Substitutions in a minibinder against MobC

The binder in this study was modelled against a largely helical surface of MobC, a bacterial plasmid mobilization relaxosome protein. That surface mixed hydrophobic and polar side chains and took in a few loop residues.

Target sequence: MRTKTRSLEVLFSPEEYKLLCQRSEEAGVRFLGPFIRKMSLDGYIVKLDTSDIHEMTSLLRRCSNNLNQIAKKANATGSIYGADIAEIQAKQDEIWEMAKEILARLSSIQ

Starting binder, 90 residues: MSNKEEINMLLLNVGEEFMELAGEEIAEGLQLDEEEVKEVVEEKKEEARKEVSEATKKGASHSKIIKILGKIFKKMMKKILMLRIKKFSQ

Backbone model:
Amino acid sequence: MRTKTRSLEVLFSPEEYKLLCQRSEEAGVRFLGPFIRKMSLDGYIVKLDTSDIHEMTSLLRRCSNNLNQIAKKANATGSIYGADIAEIQAKQDEIWEMAKEILARLSSIQ
Amino acid sequence: MSNKEEINMLLLNVGEEFMELAGEEIAEGLQLDEEEVKEVVEEKKEEARKEVSEATKKGASHSKIIKILGKIFKKMMKKILMLRIKKFSQ
């Protein structure tokens, strides 16, 4: 006896369909029906407003630009040894602390 | 999925995006091979997914998830830096 008795038609653009198939394959799910059900029924729902998303993206971009600047500076000096490694690691920690603040704000969303 | 699990998954997704962005920026700055860096980033994203999923099943707090992401991020950046050190040693 068949337990799935309701149907739904959903249209995808060619690009969306390609991505859907790719993600199903990456997940190891053989058929799209079971994959769509799993993602839609077991997936999470995110409640973020647009301003929080923009602020978060801007902060992440600035963190990444700081890392890029540190890397370019180290590359320009031609030296990645003791003191350079320590400086990069300290900047990585600094960048993570900024990211950690963003994540903490997200965890406080009701 | 519970609200706690939803937020843990949000933290994971944001953490993964940050790892990708950071990896891309340092690879460009250090003139590293994009494919090598992408392999490291994807490896650590998978590690993060596994650890966050297991911790969430055990009822881990959001604070614990952030700690896990921080640990894995540091491991990722260290591994990428080692790629540059090997290149200089040639």
């Amino acid at each position: 006896m068949r337990t799935k008795t309701r149907s739904l038609e959903v249209l995808f653009s060619p690009e969306e369909y390609k991505l859907l198939c790719q993600r199903s394959e990456e997940a190891g799910v053989r058929f799209l029906g079971p994959f769509i059900r799993k993602m839609s029924l077991d997936g999470y729902i995110v409640k973020l407003d647009t301003s929080d998303i923009h602020e978060m993206t801007s902060l992440l971009r600035r963190c990444s630009n700081n890392l890029n600047q540190i890397a370019k500076k180290a590359n320009a000096t031609g030296s990645i040894y003791g003191a350079d490694i320590a400086e990069i690691q300290a900047k990585q920690d600094e960048i993570w602390e900024m990211a950690k603040e963003i994540l903490a704000r997200l965890s406080s969303i009701q | 999925m519970s609200n706690k699990e939803e937020i843990n998954m949000l933290l994971l997704n944001v953490g993964e995006e940050f790892m990708e962005l950071a990896g891309e920026e340092i690879a460009e700055g250090l003139q590293l091979d994009e494919e090598e860096v992408k392999e490291v980033v994807e490896e650590k994203k998978e590690e993060a997914r596994k650890e966050v999923s297991e911790a969430t099943k055990k009822g881990a707090s959001h604070s614990k998830i952030i700690k896990i992401l921080g640990k894995i991020f540091k491991k990722m950046m260290k591994k990428i830096l080692m790629l540059r050190i090997k290149k200089f040693s040639q």

All structures and outcomes were computed, so each verdict reflected a predicted interface and not an experiment. Each trial was compared with the parent sequence, meaning the best design up to that point. Residues belong to the binder unless assigned to the target.

Trial 1. With leucine 11 changed to phenylalanine, asparagine 13 to glutamate, phenylalanine 18 to glutamate and leucine 21 to lysine, recognition of the target was predicted to deteriorate. All four lay in helix 1. Neither parent nor variant could be placed reliably on MobC, so no contact explained the loss.

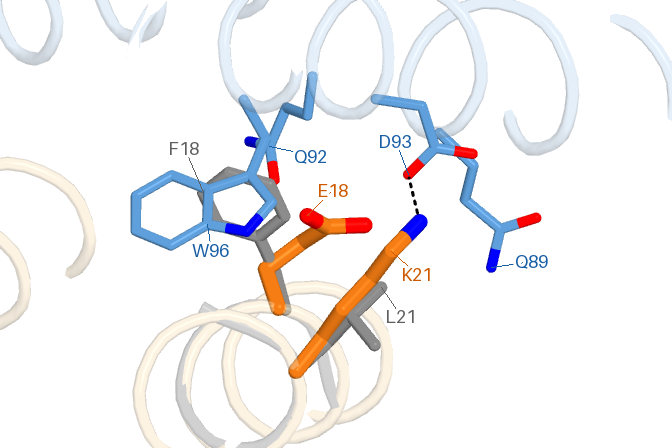
Phenylalanine 18 to glutamate and leucine 21 to lysine near target Gln92 and Trp96, with old side chains gray, new ones orange and target residues blue. The close-ups each come from a single predicted structure, whose polar contacts are dashed; the description keeps to bonds found in a majority of the models.

Trial 2. When it came to isoleucine 7 to valine, glycine 70 to proline and phenylalanine 73 to lysine, predicted binding got worse. The binding geometry remained uncertain. Proline may have disrupted helix 3, but its effect could not be separated from that of nearby Lys73 or of Val7 in helix 1.

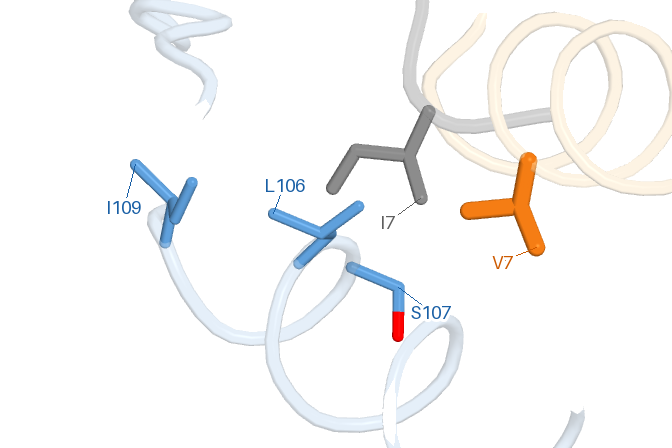
Isoleucine 7 to valine near target Leu106, Ser107 and Ile109.

Trial 3. Changing methionine 9 to valine, phenylalanine 18 to asparagine, glycine 70 to tyrosine and isoleucine 85 to valine destabilized the modelled complex. These substitutions in helices 1 and 3 again gave no dependable structure to interpret.

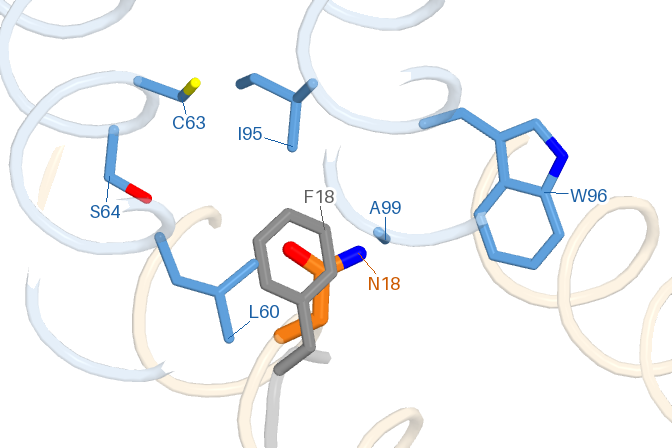
Phenylalanine 18 to asparagine near target Leu60, Ile95 and Ala99.

Trial 4. Per the model, glutamate 6 to arginine, leucine 11 to histidine and methionine 77 to serine probably did not alter affinity. The variant did adopt a defined position. In helix 1, Arg6 hydrogen-bonded to the backbone of target Asp42, and His11 to target Ser107 and the backbone of target Leu103. Ser77 in helix 3 bonded to target Gln92. These contacts brought no net advantage, and the parent sequence was kept.

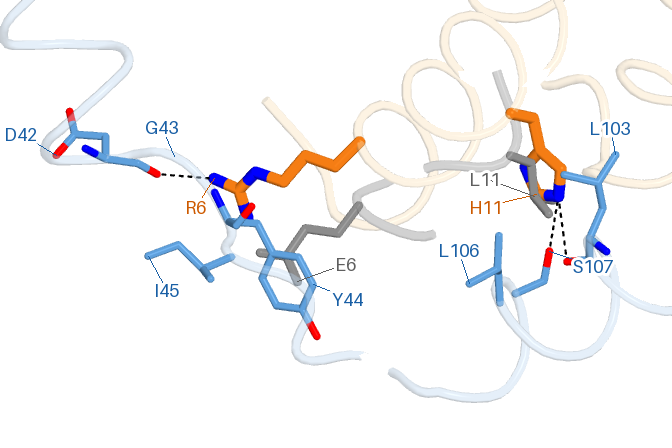
Glutamate 6 to arginine and leucine 11 to histidine near target Asp42, Tyr44, Leu103 and Ser107.

Trial 5. Here leucine 11 to lysine, isoleucine 66 to phenylalanine and methionine 77 to tryptophan lowered predicted binding. Helix 1 gained a charge and helix 3 gained bulk, but without a credible placement the cause stayed unknown.

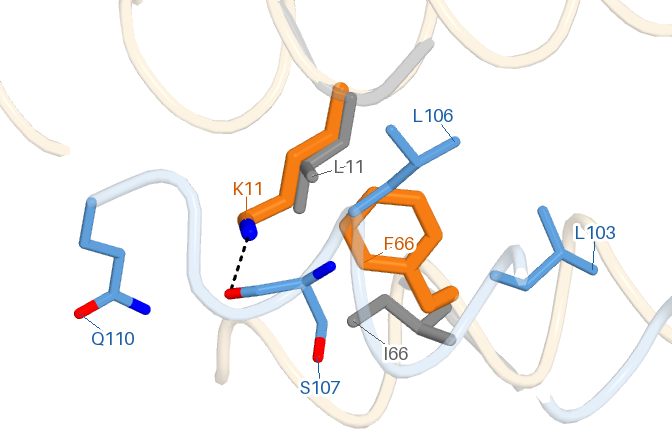
Isoleucine 66 to phenylalanine and leucine 11 to lysine near target Leu103, Leu106 and Ser107.

Trial 6. The variant combining isoleucine 7 to asparagine, glutamate 25 to isoleucine and phenylalanine 88 to leucine showed poorer predicted binding. It redistributed polarity along helix 1 and removed a ring from the end of helix 3. Its contacts were too uncertain to offer a reason.

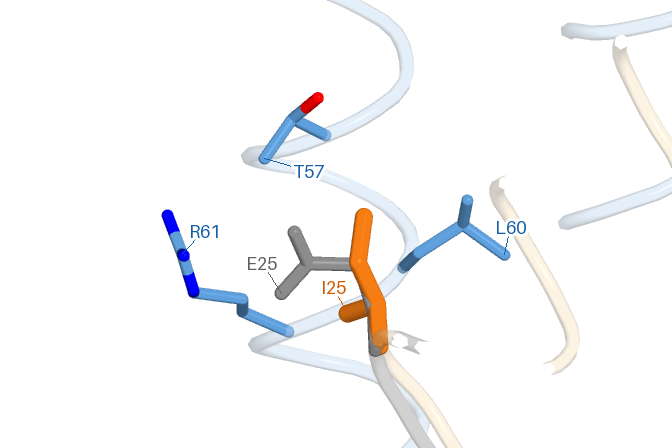
Glutamate 25 to isoleucine near target Thr57, Leu60 and Arg61.

Trial 7. With leucine 10 changed to isoleucine, isoleucine 26 to leucine, glutamine 31 to aspartate and phenylalanine 88 to leucine, recognition was expected to continue essentially unaltered. The helical positions stayed hydrophobic, while loop position 31 became acidic. The binder still lacked a settled orientation, and the starting design remained the parent sequence.

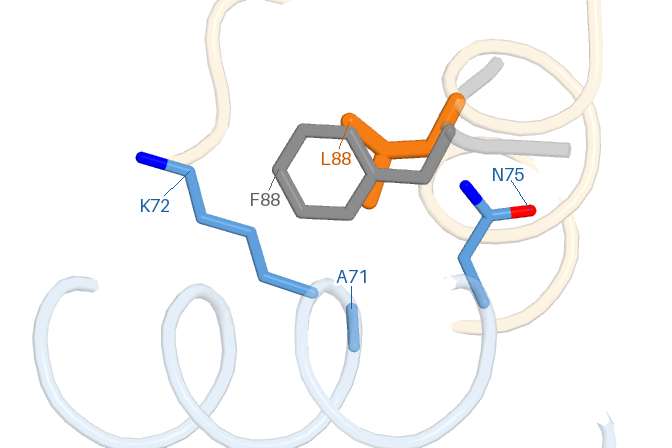
Phenylalanine 88 to leucine near target Ala71, Lys72 and Asn75.

Trial 8. As for methionine 1 to aspartate, leucine 11 to isoleucine and phenylalanine 18 to isoleucine, predicted binding got far better. Helix 1 now had a defined place, with Ile11 against target Leu103 and Leu106, and Ile18 against target Leu48, Ala99 and Leu103. Asp1, at the chain's start, made no lasting contact. Compact aliphatic side chains plausibly suited this hydrophobic patch, although no substitution was tested alone. All three were carried forward.

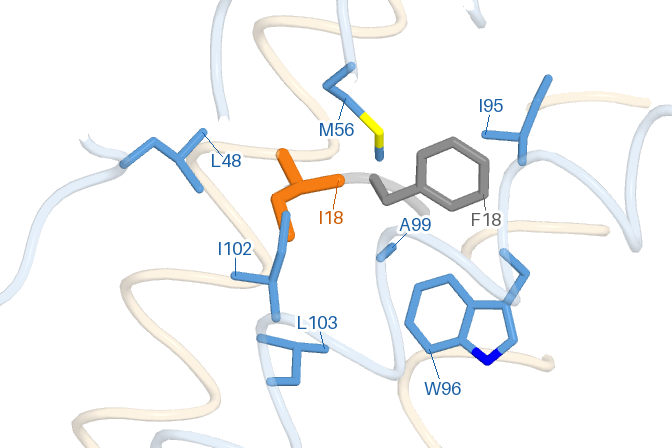
Phenylalanine 18 to isoleucine near target Leu48, Ala99 and Leu103.

Trial 9. Changing phenylalanine 73 to aspartate, leucine 81 to isoleucine and arginine 84 to glycine, all in helix 3, greatly destabilized the modelled complex. Phe73 had covered target Ile95 and Trp96, whereas Asp73 reached only the tryptophan. Gly84 lost the arginine's hydrogen bonds to target Asn68 and Asn75. Ile81 still met target Ile88, but the binder shifted. A charge against hydrophobic surface and the missing side chain at 84 were both likely costs.

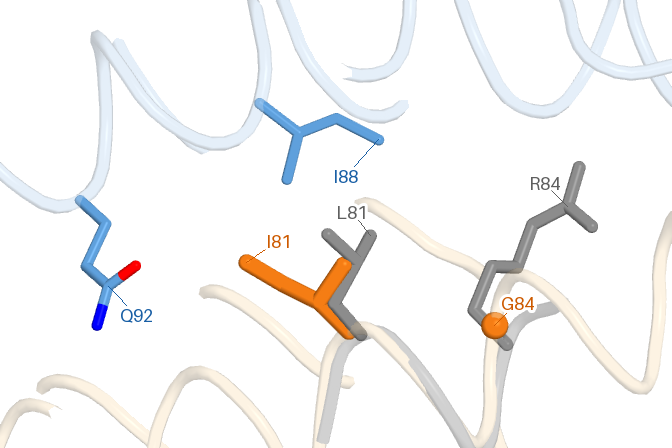
Leucine 81 to isoleucine and arginine 84 to glycine near target Ile88 and Gln92.

Trial 10. Per the model, glutamate 17 to arginine, leucine 21 to arginine, glutamate 25 to glutamine and phenylalanine 88 to methionine probably lowered affinity, and by a wide margin. In the parent sequence, Leu21 had rested on target Met56 and Leu60, and Glu25 had formed a salt bridge with target Arg61; the other two made only glancing contacts. The variant could not be placed reliably, perhaps because helix 1 had lost hydrophobic packing and grown more positive near that arginine.

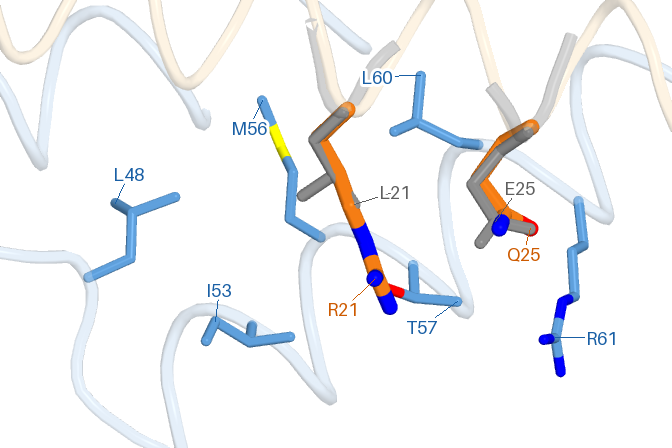
Glutamate 25 to glutamine and leucine 21 to arginine, overlaid on the parent complex near target Met56, Leu60 and Arg61.

Trial 11. Here isoleucine 11 to tyrosine, isoleucine 66 to asparagine and leucine 81 to phenylalanine sharply lowered predicted binding. Positions 11 and 14 lost contact with target Leu106, position 66 with target Leu103, and His62 with target Ser107. Phe81 reached additional target residues, including Leu67 and Ile80, but this apparently could not offset poorer packing at the other end of the interface.

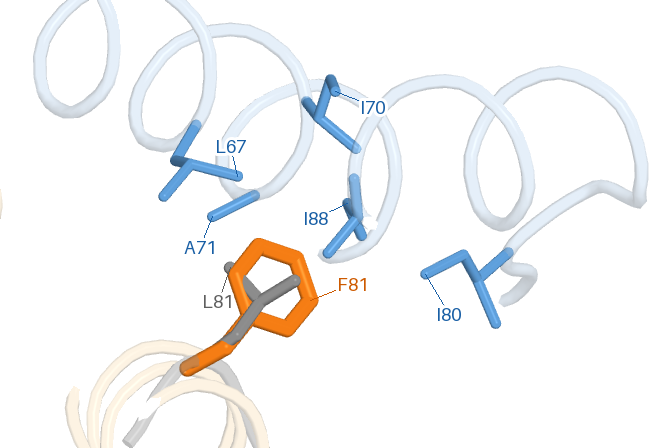
Leucine 81 to phenylalanine near target Leu67, Ile80 and Ile88.

Trial 12. The variant combining leucine 10 to isoleucine, leucine 21 to aspartate, glutamate 25 to isoleucine and isoleucine 26 to leucine showed much poorer predicted binding. Asp21 gave up the packing against target Met56 and Leu60, and Ile25 lay against target Arg61 without a salt bridge. Ile10 and Leu26 only grazed MobC, suggesting that helix 1 had loosened at several points.

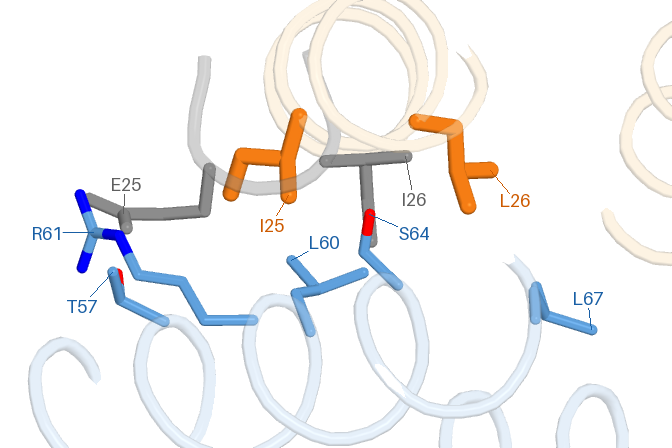
Glutamate 25 to isoleucine and isoleucine 26 to leucine near target Leu60, Arg61 and Ser64.

Trial 13. With valine 14 changed to leucine, isoleucine 66 to alanine, leucine 69 to phenylalanine and phenylalanine 73 to serine, recognition was predicted to deteriorate severely. The original side chains had together covered target Ile95, Trp96, Lys100, Leu103 and Leu106. No trustworthy placement survived. Ala66 and Ser73 may have left gaps, while the larger Leu14 and Phe69 may have caused crowding.

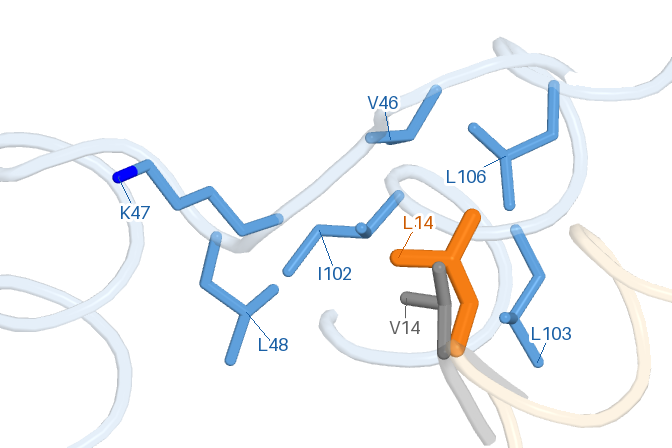
Valine 14 to leucine, overlaid on the parent complex near target Leu103 and Leu106.

Trial 14. When it came to histidine 62 to serine, lysine 74 to methionine and arginine 84 to leucine, all in helix 3, predicted binding got better. Leu84 traded hydrogen bonds to target Asn68 and Asn75 for packing against target Ile80, and Phe88 settled against target Asn75 and Ser79. Position 74 lost its salt bridge to target Asp93, and Ser62 only brushed target Ser107. Packing around the target loop seemingly outweighed these losses, and the variant became the parent sequence.

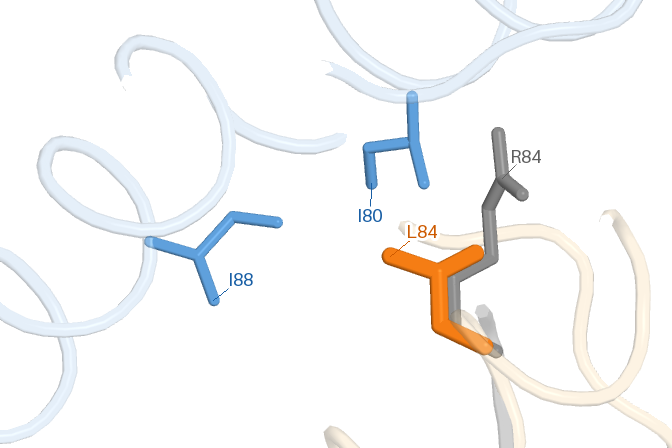
Arginine 84 to leucine near target Ile80 and Ile88.

Trial 15. Changing leucine 21 to tyrosine, glycine 29 to aspartate and leucine 84 to methionine strongly destabilized the modelled complex. Tyr21 added contact with target Met56, and Met84 with target Ala71. Gly29 in helix 1, however, had approached target Ser64 and Asn68 closely enough for backbone hydrogen bonds. Asp29 still bonded to both, but Glu25 lost its bond to that serine and Gln31 its bond to that asparagine. A side chain at 29 may have disturbed this close fit.

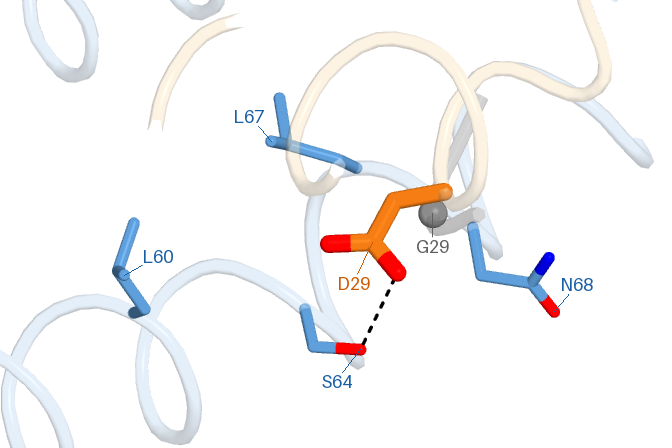
Glycine 29 to aspartate near target Ser64, Leu67 and Asn68.

Trial 16. Per the model, glutamate 5 to threonine, isoleucine 26 to leucine and lysine 87 to isoleucine probably lowered affinity. Ile26 had nestled against target Leu67 and Ile95, which Leu26 merely skimmed. Position 5 had no persistent contact in either form, and position 87 lost a faint one with target Asn75. The looser fit at 26, also seen in trial 12, was a plausible cause.

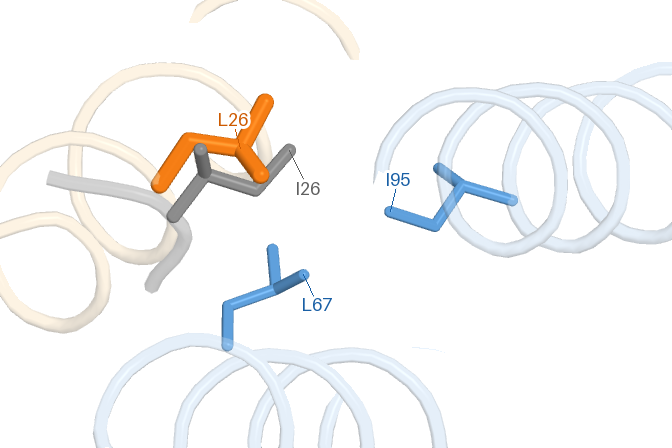
Isoleucine 26 to leucine near target Leu67 and Ile95.

Trial 17. Here asparagine 3 to serine, serine 62 to asparagine and methionine 74 to arginine kept predicted binding about steady. Asn62 sat more firmly against target Ser107, while positions 3 and 74 touched MobC only lightly before and after, which may explain their tolerance. The parent sequence was retained.

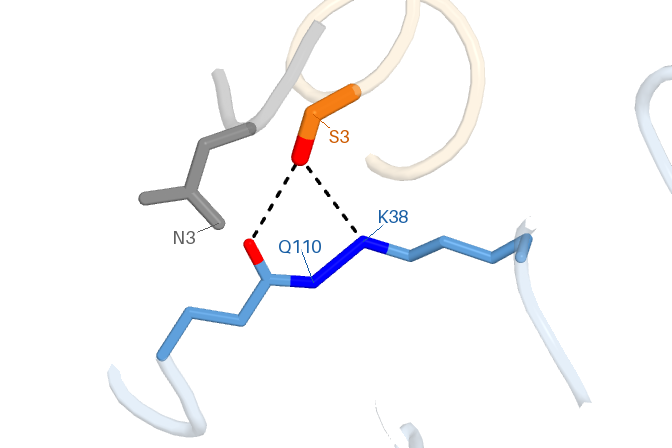
Asparagine 3 to serine near target Lys38 and Gln110.

Trial 18. The variant combining aspartate 1 to methionine, glutamate 46 to phenylalanine, serine 62 to histidine and leucine 84 to phenylalanine showed better predicted binding. Where Leu84 had met only target Ile80, Phe84 also reached target Ala71 and Ile88. The restored His62 lay against target Ser107. Neither Met1 nor Phe46, in helix 2, engaged MobC steadily, so fuller packing along helix 3 was the likeliest explanation. All four substitutions were kept.

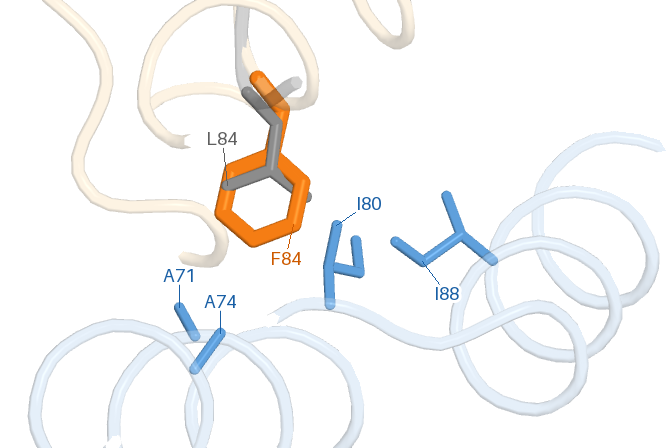
Leucine 84 to phenylalanine near target Ala71, Ile80 and Ile88.

The trial 18 variant ranked best overall and was predicted to bind far better than the start. It differed from the start by Ile11, Ile18, Phe46, Met74 and Phe84.

Final sequence: MSNKEEINMLILNVGEEIMELAGEEIAEGLQLDEEEVKEVVEEKKFEARKEVSEATKKGASHSKIIKILGKIFMKMMKKILMLFIKKFSQ

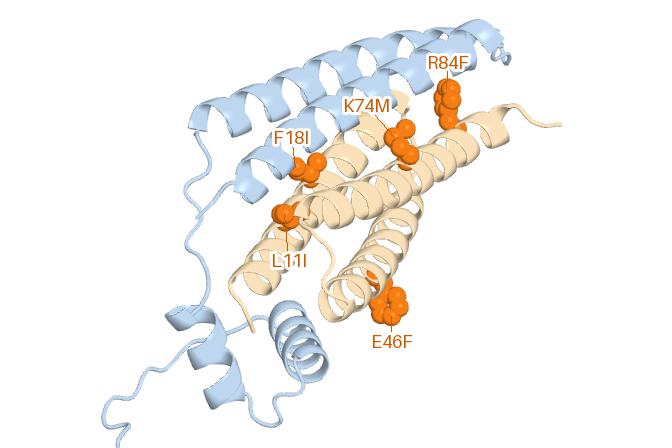
The final complex, with the target pale blue, the binder pale orange and side chains that differ from the start as orange spheres.

The predictions favored a mostly hydrophobic interface carried by helices 1 and 3, although grouped substitutions left each individual preference an inference. On helix 1, they favored aliphatic side chains: Ile11, Val14 and Ile18 over target Ala99, Leu103 and Leu106, Leu21 on target Leu60, and Ile26 against target Leu67 and Ile95. A short polar stretch complemented these, with acidic Glu25 paired to target Arg61, small Gly29 close to target Ser64 and Asn68, and Gln31 bonded to target Asn68 and Asn75.

On helix 3, they favored substantial hydrophobic side chains, with Ile66 on target Trp96 and Leu103, Phe73 on target Ile95 and Trp96, Leu81 on target Ile88, and aromatic Phe84 and Phe88 around target Ile80. They disfavored combinations that put charged or polar residues at 18, 21, 66 or 73, removed the charge at 25, added a side chain at 29 or stripped the one at 84, even when new contacts appeared elsewhere.